# A nanobody against an NlpC/P60 domain

The surface this nanobody covers is a patch of loops, short helices and a bit of strand, where methionine and phenylalanine side chains lie among polar groups. It belongs to an NlpC/P60 domain-containing protein from Bacteroidota.

Target sequence: MLNSSAAVEKASAIQLKYAVLLDTEVETLENDPLLSHVDEWYGTRYRLGGTTKKGIDCSAFVQAVYLSAFALSLPRTAREQYKASRIISSTELKEGDLVFFNTRGGVSHVGIYLQNNKFIHASTSQGVTVSDMFDSYYMRRFIGAGRIEKTEASR

Starting nanobody: QVKLEESGGGSVQAGGSLRLSCAASGHTSVRTSWGWFRQVPGKEREGVARISSSGRLIWYADSVRDRFTISQDNAKNTVYLQMNSLKLEDTAIYYCTLKDESTSPYSREVEVWGQGTQVTVSS

This is the structural model for those sequences.
Amino acid sequence: MLNSSAAVEKASAIQLKYAVLLDTEVETLENDPLLSHVDEWYGTRYRLGGTTKKGIDCSAFVQAVYLSAFALSLPRTAREQYKASRIISSTELKEGDLVFFNTRGGVSHVGIYLQNNKFIHASTSQGVTVSDMFDSYYMRRFIGAGRIEKTEASR
Amino acid sequence: QVKLEESGGGSVQAGGSLRLSCAASGHTSVRTSWGWFRQVPGKEREGVARISSSGRLIWYADSVRDRFTISQDNAKNTVYLQMNSLKLEDTAIYYCTLKDESTSPYSREVEVWGQGTQVTVSS
């Protein structure tokens, strides 16, 4: 009884956190294994070229999550990740898809779409955080969405 | 001051279509994004569709995906919602919103809301 209550409360804590961050019902987050993988990095400071908990950049964060959550190795840079993805319409976005922005020229920023127009990314000002695609800063800089697909030829 | 005027609401049988319009007047930014929200009495207001001023970013609630289409005419400062295959559960007051895309990510964003237009779907 107490052991199952403690485990349920821990899972509920992640669900409650992301229900607030994603502005959604906690029920939409049931059985969502990606949340624990992205939450592992939440709050990590930004560092250009960084790849660790001491500091991480946008594309390295995506690399780390894709490796741990999906067992997929992605290229190092946002531009390479864009090229490696199938370009999709924003209306086709699903959890795990990549969202790309022009913050420093060309394809220069990337995040992971969650739901409800929210994406998680390593922000230069806030570290790893959840942002809204319809926030004016990101909306104005939005380039496109991409889906990483596991293919027979790609191993 | 910016004002929004919705039109196109009304009654329709299930399976029918309606097209909502919302025009902005007053001082508006060239970079204005739009949204449609709806509210059923006794329930919280919910988002229906949103579109960025460039048209590159569009979002739909799962409940209306593939049935509703948001579009805009920036020259007329107008947003539209084409509602097809209407269901009983689409009955609600529909509100349009707009906001200025030119604010920094750290500024308080201001959204303007219309007065709402009733959509009633009957069997």
């Amino acid at each position: 009884m107490l052991n199952s209550s403690a485990a349920v409360e821990k899972a509920s804590a992640i669900q409650l956190k992301y229900a607030v961050l994603l502005d959604t019902e906690v029920e939409t987050l049931e059985n969502d294994p990606l949340l624990s993988h992205v939450d592992e990095w939440y709050g990590t400071r930004y560092r250009l070229g960084g790849t660790t908990k001491k500091g991480i950049d946008c594309s390295a964060f995506v690399q780390a999550v894709y490796l741990s959550a999906f067992a997929l190795s992605l290229p190092r840079t946002a531009r390479e990740q864009y090229k490696a993805s199938r370009i999709i319409s924003s209306t086709e976005l699903k959890e795990g898809d990549l969202v790309f922005f022009n913050t420093r020229g060309g394809v220069s920023h990337v995040g992971i779409y969650l739901q409800n127009n929210k994406f998680i990314h390593a922000s230069t000002s806030q570290g790893v955080t959840v942002s809204d695609m319809f926030d004016s800063y990101y909306m104005r800089r939005f380039i496109g969405a991409g889906r990483i697909e596991k293919t027979e030829a790609s191993r | 001051q910016v004002k929004l005027e919705e039109s196109g609401g009304g009654s329709v049988q299930a399976g029918g279509s309606l097209r909502l319009s919302c025009a902005a007047s007053g001082h508006t930014s060239v970079r204005t994004s739009w949204g449609w929200f709806r509210q059923v009495p006794g329930k919280e207001r919910e988002g229906v569709a949103r579109i960025s001023s460039s048209g590159r970013l569009i979002w739909y609630a799962d409940s209306v995906r593939d049935r509703f289409t948001i579009s805009q005419d920036n020259a007329k400062n107008t947003v539209y919602l084409q509602m097809n295959s209407l269901k009983l559960e689409d009955t609600a007051i529909y509100y349009c919103t707009l906001k200025d895309e030119s604010t920094s990510p750290y500024s308080r964003e201001v959204e303007v809301w219309g007065q709402g237009t009733q959509v009633t779907v009957s069997s």

All structures here are computed, and every verdict on binding reflects how a predictive model rates the interface, with nothing measured. Residues are numbered sequentially along each chain, without an antibody numbering scheme. Replacements are always in the binder, and each variant is made from and compared with the parent sequence, the best design so far.

## CDR1 at the edge of the patch

Binder Ser33 rests against target Met139. What does the larger amide of Ser33Asn do here?

Prediction: The variant ranks lower and is set aside. Asn33 reaches target Phe134 as well as Met139, but the added bulk may crowd this spot.

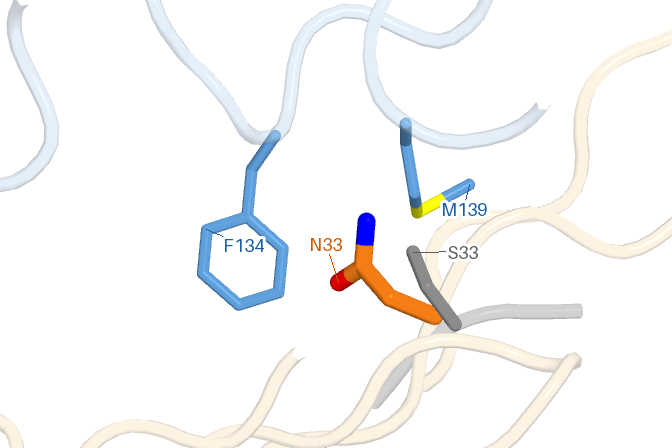
Ser33Asn beside target Phe134 and Met139, with the old side chain gray, the new one orange and target residues blue, as in all the close-ups. These views use one predicted model apiece and draw its polar contacts as dashes; the discussion ignores those that don't recur across predictions.

Next door, binder Thr32 has no steady contact with the target. Does Thr32Ile matter?

Prediction: It ranks higher and becomes the parent sequence. Ile32 has no steady contact either, but binder Leu57 now meets target Met139. The effect may be indirect, perhaps through how the loops settle.

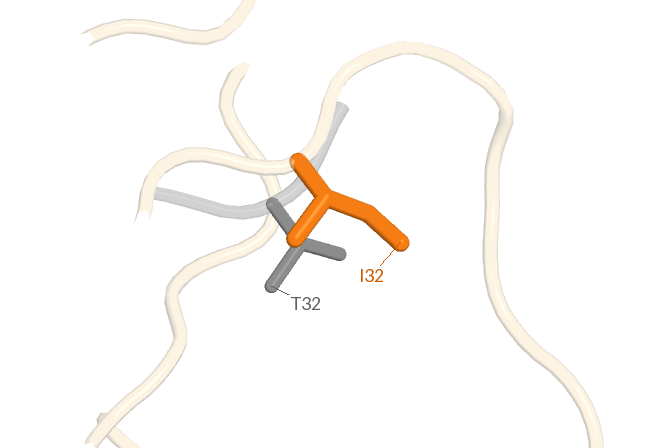
Thr32Ile, with no target residue close enough to draw.

## CDR2 and the hydrophobic center

Binder Ile51 only grazes target Phe134, while Leu57 nestles among target Met133, Phe134, Met139 and Phe142. How does Ile51Val/Leu57Met fare?

Prediction: The pair ranks lower and is dropped. Both new residues keep the old partners, so the contacts do not explain the loss, and this variant cannot separate the two replacements.

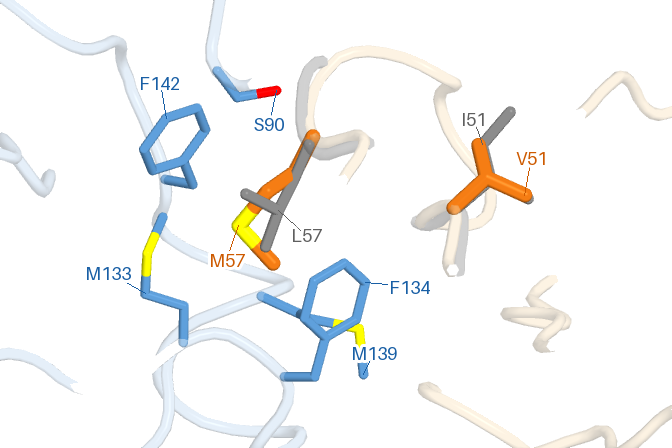
Ile51Val/Leu57Met with target Ser90, Met133, Phe134, Met139 and Phe142.

Binder Ser52 lies against target Met139, and the backbone of Arg56 hydrogen-bonds to target Ser90. What follows from Ser52Asn/Arg56Leu?

Prediction: This variant ranks higher, and both replacements are carried forward. Asn52 keeps the contact with Met139 and adds a hydrogen bond to its backbone. Leu56 trades the Ser90 bond for nonpolar contact with target Phe142 and Ile143, and binder Glu101 now touches target Arg140. Either replacement could be responsible.

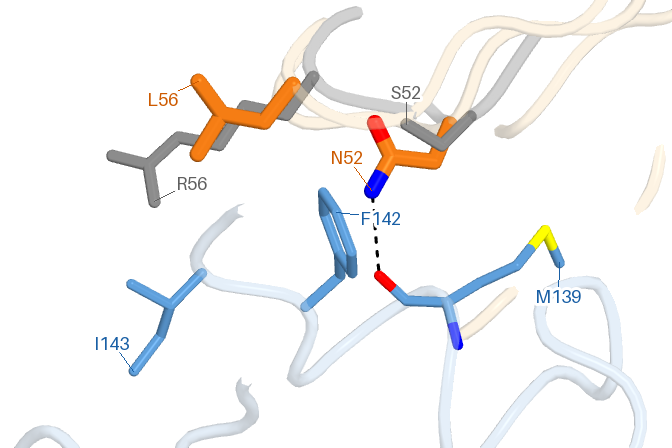
Ser52Asn/Arg56Leu with target Met139, Phe142 and Ile143.

With Asn52 in place, binder Leu56 leans on target Phe142 and Ile143. What if Leu56Arg restores the original residue?

Prediction: The ranking is about level, so the parent sequence keeps Leu56. Arg56 touches Phe142, hydrogen-bonds to the backbones of Phe142 and Ile143, and regains the Ser90 bond. Polar and nonpolar contacts seem interchangeable here, which points to Asn52 as the source of the preceding gain.

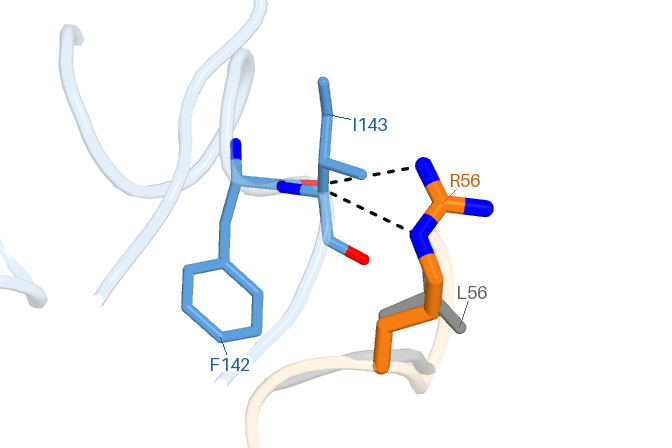
Leu56Arg with target Phe142 and Ile143.

Binder Arg50 lies against target Phe134, which Leu57 also touches along with Met133, Met139 and Phe142. What happens with the smaller, hydroxyl-bearing side chains of Arg50Ser/Leu57Thr?

Prediction: The variant ranks far lower and is discarded. The model cannot place the binder with confidence, so there are no new contacts to read. Shortening both side chains probably leaves the hydrophobic center poorly covered, though the share of each is unknown.

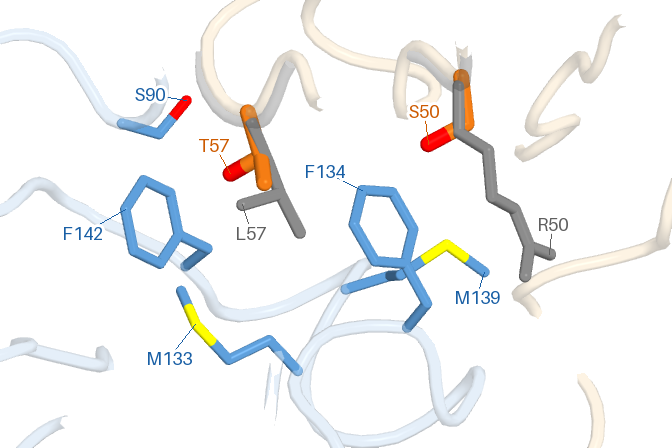
Arg50Ser/Leu57Thr laid onto the earlier design's pose, with target Ser90, Met133, Phe134, Met139 and Phe142.

## CDR3 and CDR1 around target Met139 and Arg140

Binder Ser102, in CDR3, just brushes target Arg140. Does Ser102Asn make a difference?

Prediction: It ranks about the same, and Ser102 stays. Asn102 forms a hydrogen bond to Arg140, but such a bond at the rim may do little more than replace one with water.

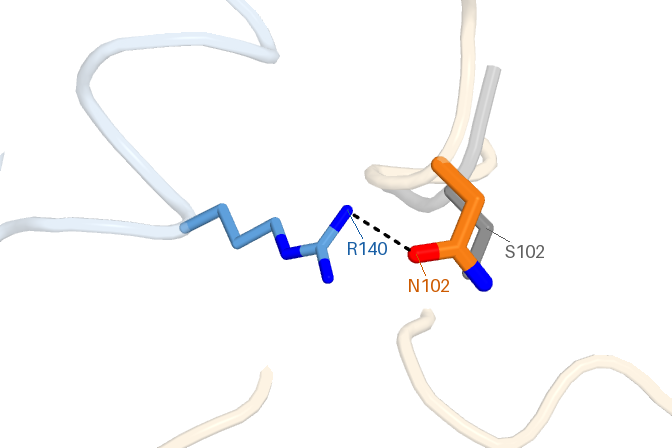
Ser102Asn with target Arg140.

Binder Ser33 still sits against target Met139. How does the long, positively charged side chain of Ser33Arg do?

Prediction: This one ranks far lower and is not kept. Arg33 touches target Phe134 and Met139, while binder Lys99 loses its hydrogen bond to the Phe134 backbone. The arginine probably takes up room its neighbors need.

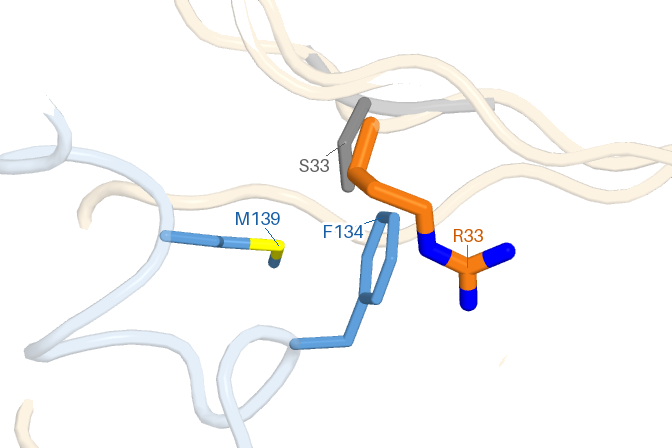
Ser33Arg with target Phe134 and Met139.

Ser33Ile puts a branched, nonpolar side chain where the same serine meets target Met139. What is the result?

Prediction: The design ranks far lower, leaving the parent sequence unchanged. Ile33 contacts target Ser136, Met139 and Arg140, but binder Lys99 loses its bond to Phe134, and framework residues Tyr60 and Arg65 let go of target Thr91. The binder appears to shift to fit the isoleucine. With polar, charged and nonpolar replacements all losing, size looks like the common problem.

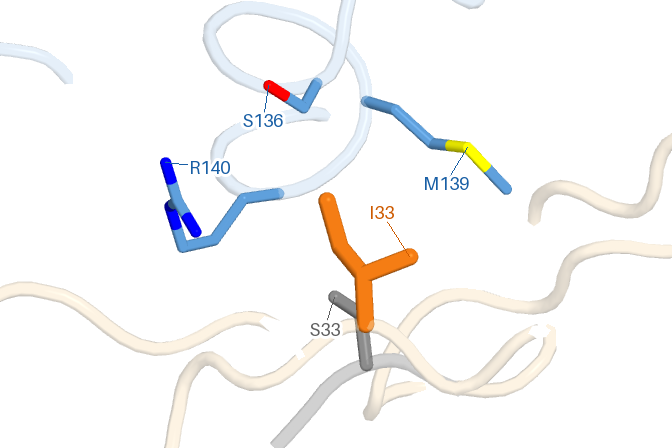
Ser33Ile with target Ser136, Met139 and Arg140, the old binder laid onto the new pose.

## The side chains over target Phe134

Binder Arg50 rests on the ring of target Phe134. What does Arg50His, with a ring of its own, do there?

Prediction: It ranks lower, and Arg50 is retained. His50 still touches Phe134, but binder Lys99 moves its hydrogen bond from the Phe134 backbone to target Ser136, and binder Glu109 loses a bond to that serine. Histidine may lack the reach or positive charge that suits arginine to an aromatic partner.

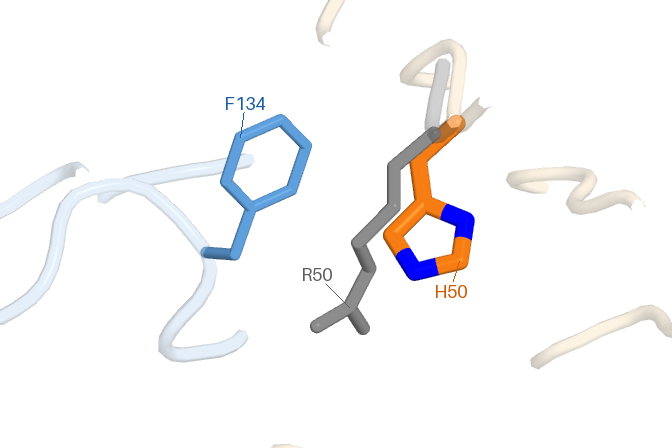
Arg50His with target Phe134.

Binder Leu57 contacts target Met133, Phe134, Met139 and Phe142. How does Leu57Asp, similar in shape but negatively charged, compare?

Prediction: It ranks far lower and is rejected, and no reliable placement of the binder emerges. A carboxylate among these nonpolar side chains would probably shed its water with nothing to compensate.

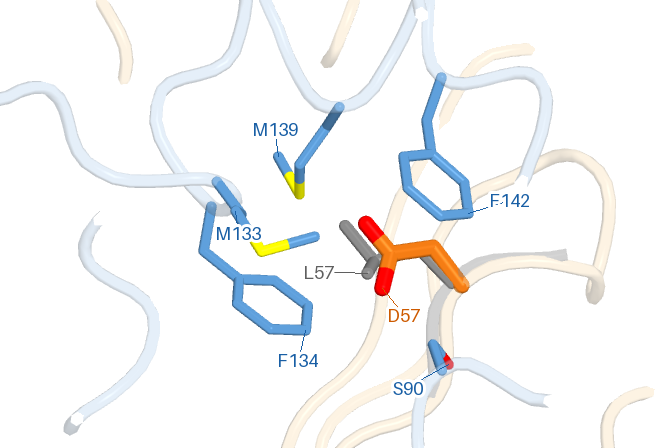
Leu57Asp laid onto the earlier design's pose, with target Ser90, Met133, Phe134, Met139 and Phe142.

Binder Arg50 and Leu57 share target Phe134, with the leucine also touching the surrounding hydrophobic residues. What comes of making both aromatic, in Arg50Tyr/Leu57Phe?

Prediction: The combination ranks far lower and goes no further. Both rings keep the old partners, with Tyr50 adding target Met139 and Phe57 adding target Ser90. However, binder Ser33 and Glu101 lose Met139, and Leu56 loses target Phe142. The rings may hold their neighbors off the surface, though neither can be blamed individually.

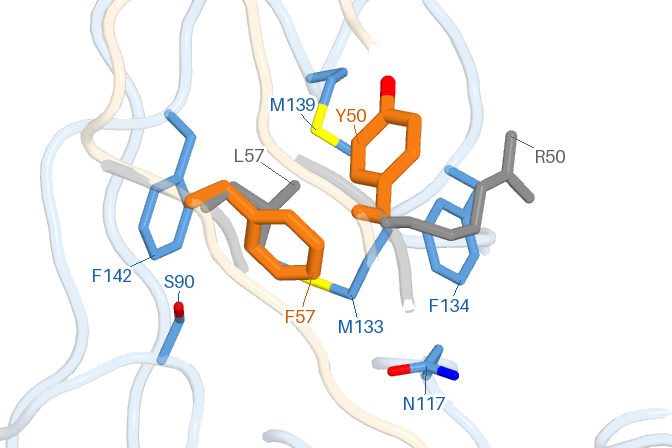
Arg50Tyr/Leu57Phe with target Ser90, Asn117, Met133, Phe134, Met139 and Phe142.

## CDR1 and CDR2 alongside target Met139

Ser33Gly removes the binder side chain that touches target Met139 from position 33. Where does that leave the design?

Prediction: It ranks higher and takes over as the parent sequence. Gly33 hardly contacts Met139, but binder Ile32 now settles against target Ser136 and Met139. Binder Glu101 exchanges its packing against Met139 and Arg140 for a salt bridge with target Arg140, and binder Arg31 no longer sits near that like charge. Glycine probably lets CDR1 fit more closely, consistent with the losses from every larger residue tried here.

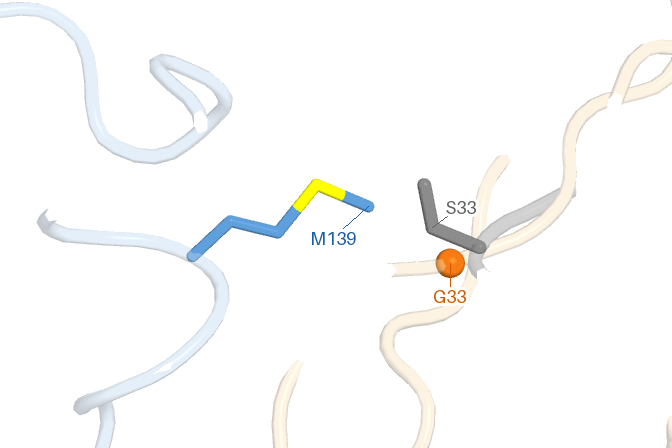
Ser33Gly with target Met139.

Binder Ile51 now makes only glancing contact with target Met139. What does Ile51Val do by itself?

Prediction: The ranking hardly moves, and Ile51 stays. Val51 skims target Phe134 and Met139. This position seems to contribute too little to the interface for one methyl group to matter.

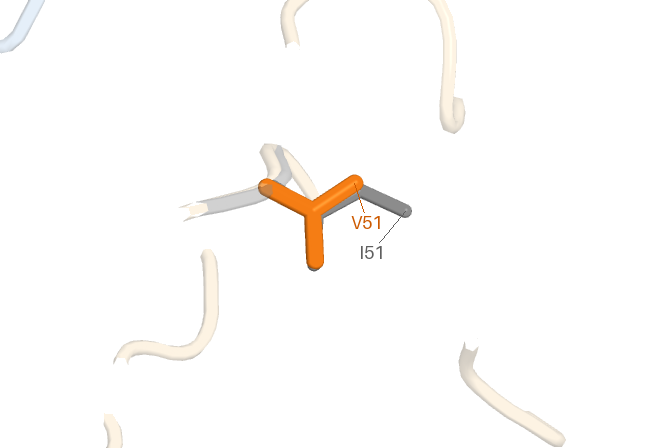
Ile51Val, with no target residue close enough to draw.

Binder Leu57 remains among target Met133, Phe134, Met139 and Phe142. And how does Leu57Met fare alone?

Prediction: The variant ranks lower, so leucine is kept. Met57 has the same partners, so the contacts offer no explanation, though leucine's branched, less flexible shape may fit better. This suggests that Leu57Met also caused the earlier loss when paired with Ile51Val.

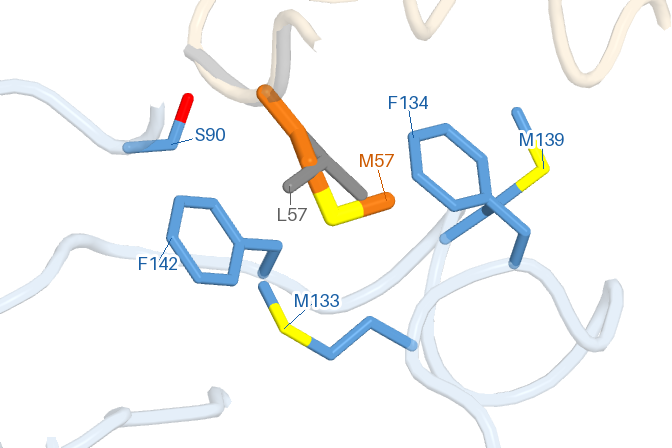
Leu57Met with target Ser90, Met133, Phe134, Met139 and Phe142.

Binder Arg50 still covers target Phe134. What is the effect of the short, uncharged side chain of Arg50Thr?

Prediction: It ranks far lower and is left behind, with the binder's position too uncertain to read contacts. Threonine probably cannot cover the ring. Since histidine makes contact and still loses, arginine's length or charge seems to matter beyond simply touching Phe134.

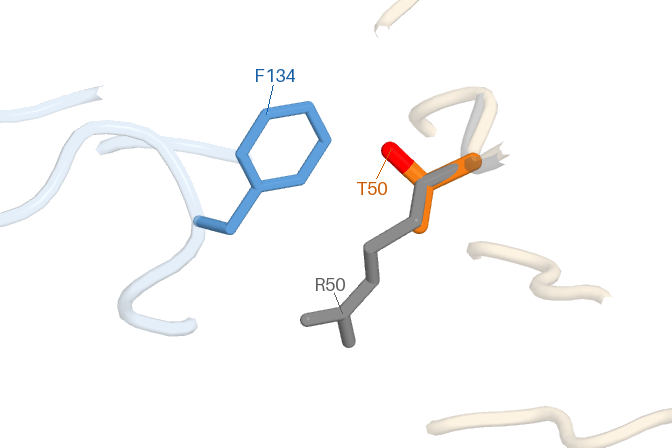
Arg50Thr laid onto the earlier design's pose, with target Phe134.

Binder Asn52 lies against target Met139 and hydrogen-bonds to its backbone. How does Asn52Leu, of similar size but nonpolar, perform?

Prediction: The design ranks far lower, and Asn52 stays. Leu52 touches target Met139 and Phe142 but cannot make the hydrogen bond. Binder Glu101 and Glu109 gain packing against target Arg140 and Ser136, respectively, while binder Ile32 loses Ser136, Leu57 loses Met139 and Tyr60 loses target Thr91. The bond, which the original serine also lacked, probably helps hold the binder in register.

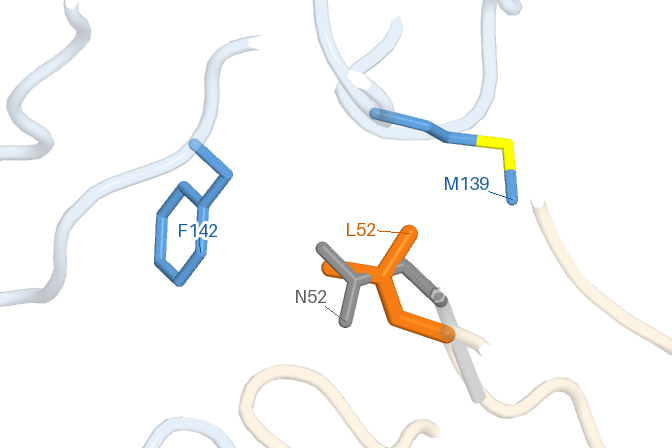
Asn52Leu with target Met139 and Phe142.

## What this surface asks of a binder

The best design carries Thr32Ile/Ser33Gly/Ser52Asn/Arg56Leu. It ranks far higher than the starting nanobody, and its interface is predicted with confidence.

Final nanobody: QVKLEESGGGSVQAGGSLRLSCAASGHTSVRIGWGWFRQVPGKEREGVARINSSGLLIWYADSVRDRFTISQDNAKNTVYLQMNSLKLEDTAIYYCTLKDESTSPYSREVEVWGQGTQVTVSS

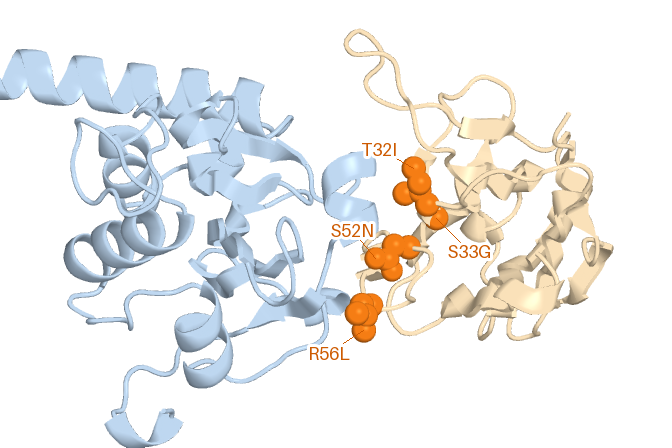
The whole final complex, with the target pale blue, the binder pale orange and the side chains that differ from the start as orange spheres.

The predictions favor close coverage of target Met133, Phe134, Met139 and Phe142. That means leucine at binder position 57, arginine at 50 against Phe134, and asparagine at 52 to bond with the Met139 backbone. In CDR1 they favor glycine at 33 beside isoleucine at 32, which ends up against target Ser136, Met139 and Arg140.

Several binder residues that were never varied complete the modelled interface. Ile58, Tyr60 and Arg65 hold the target's Ser90 and Thr91 helix, Trp59 lies on target Asn117 and Phe134, Lys99 bonds to the Phe134 backbone, and Glu101 pairs with target Arg140. Binder positions 51, 56 and 102 each tolerate the alternative tried.

The predictions argue against bulk at 33, a shorter residue in place of Arg50, aspartate or methionine at 57, aromatic rings at 50 and 57 together, and leucine at 52. Above all, they disfavor side chains that gain contacts of their own while displacing those of their neighbors.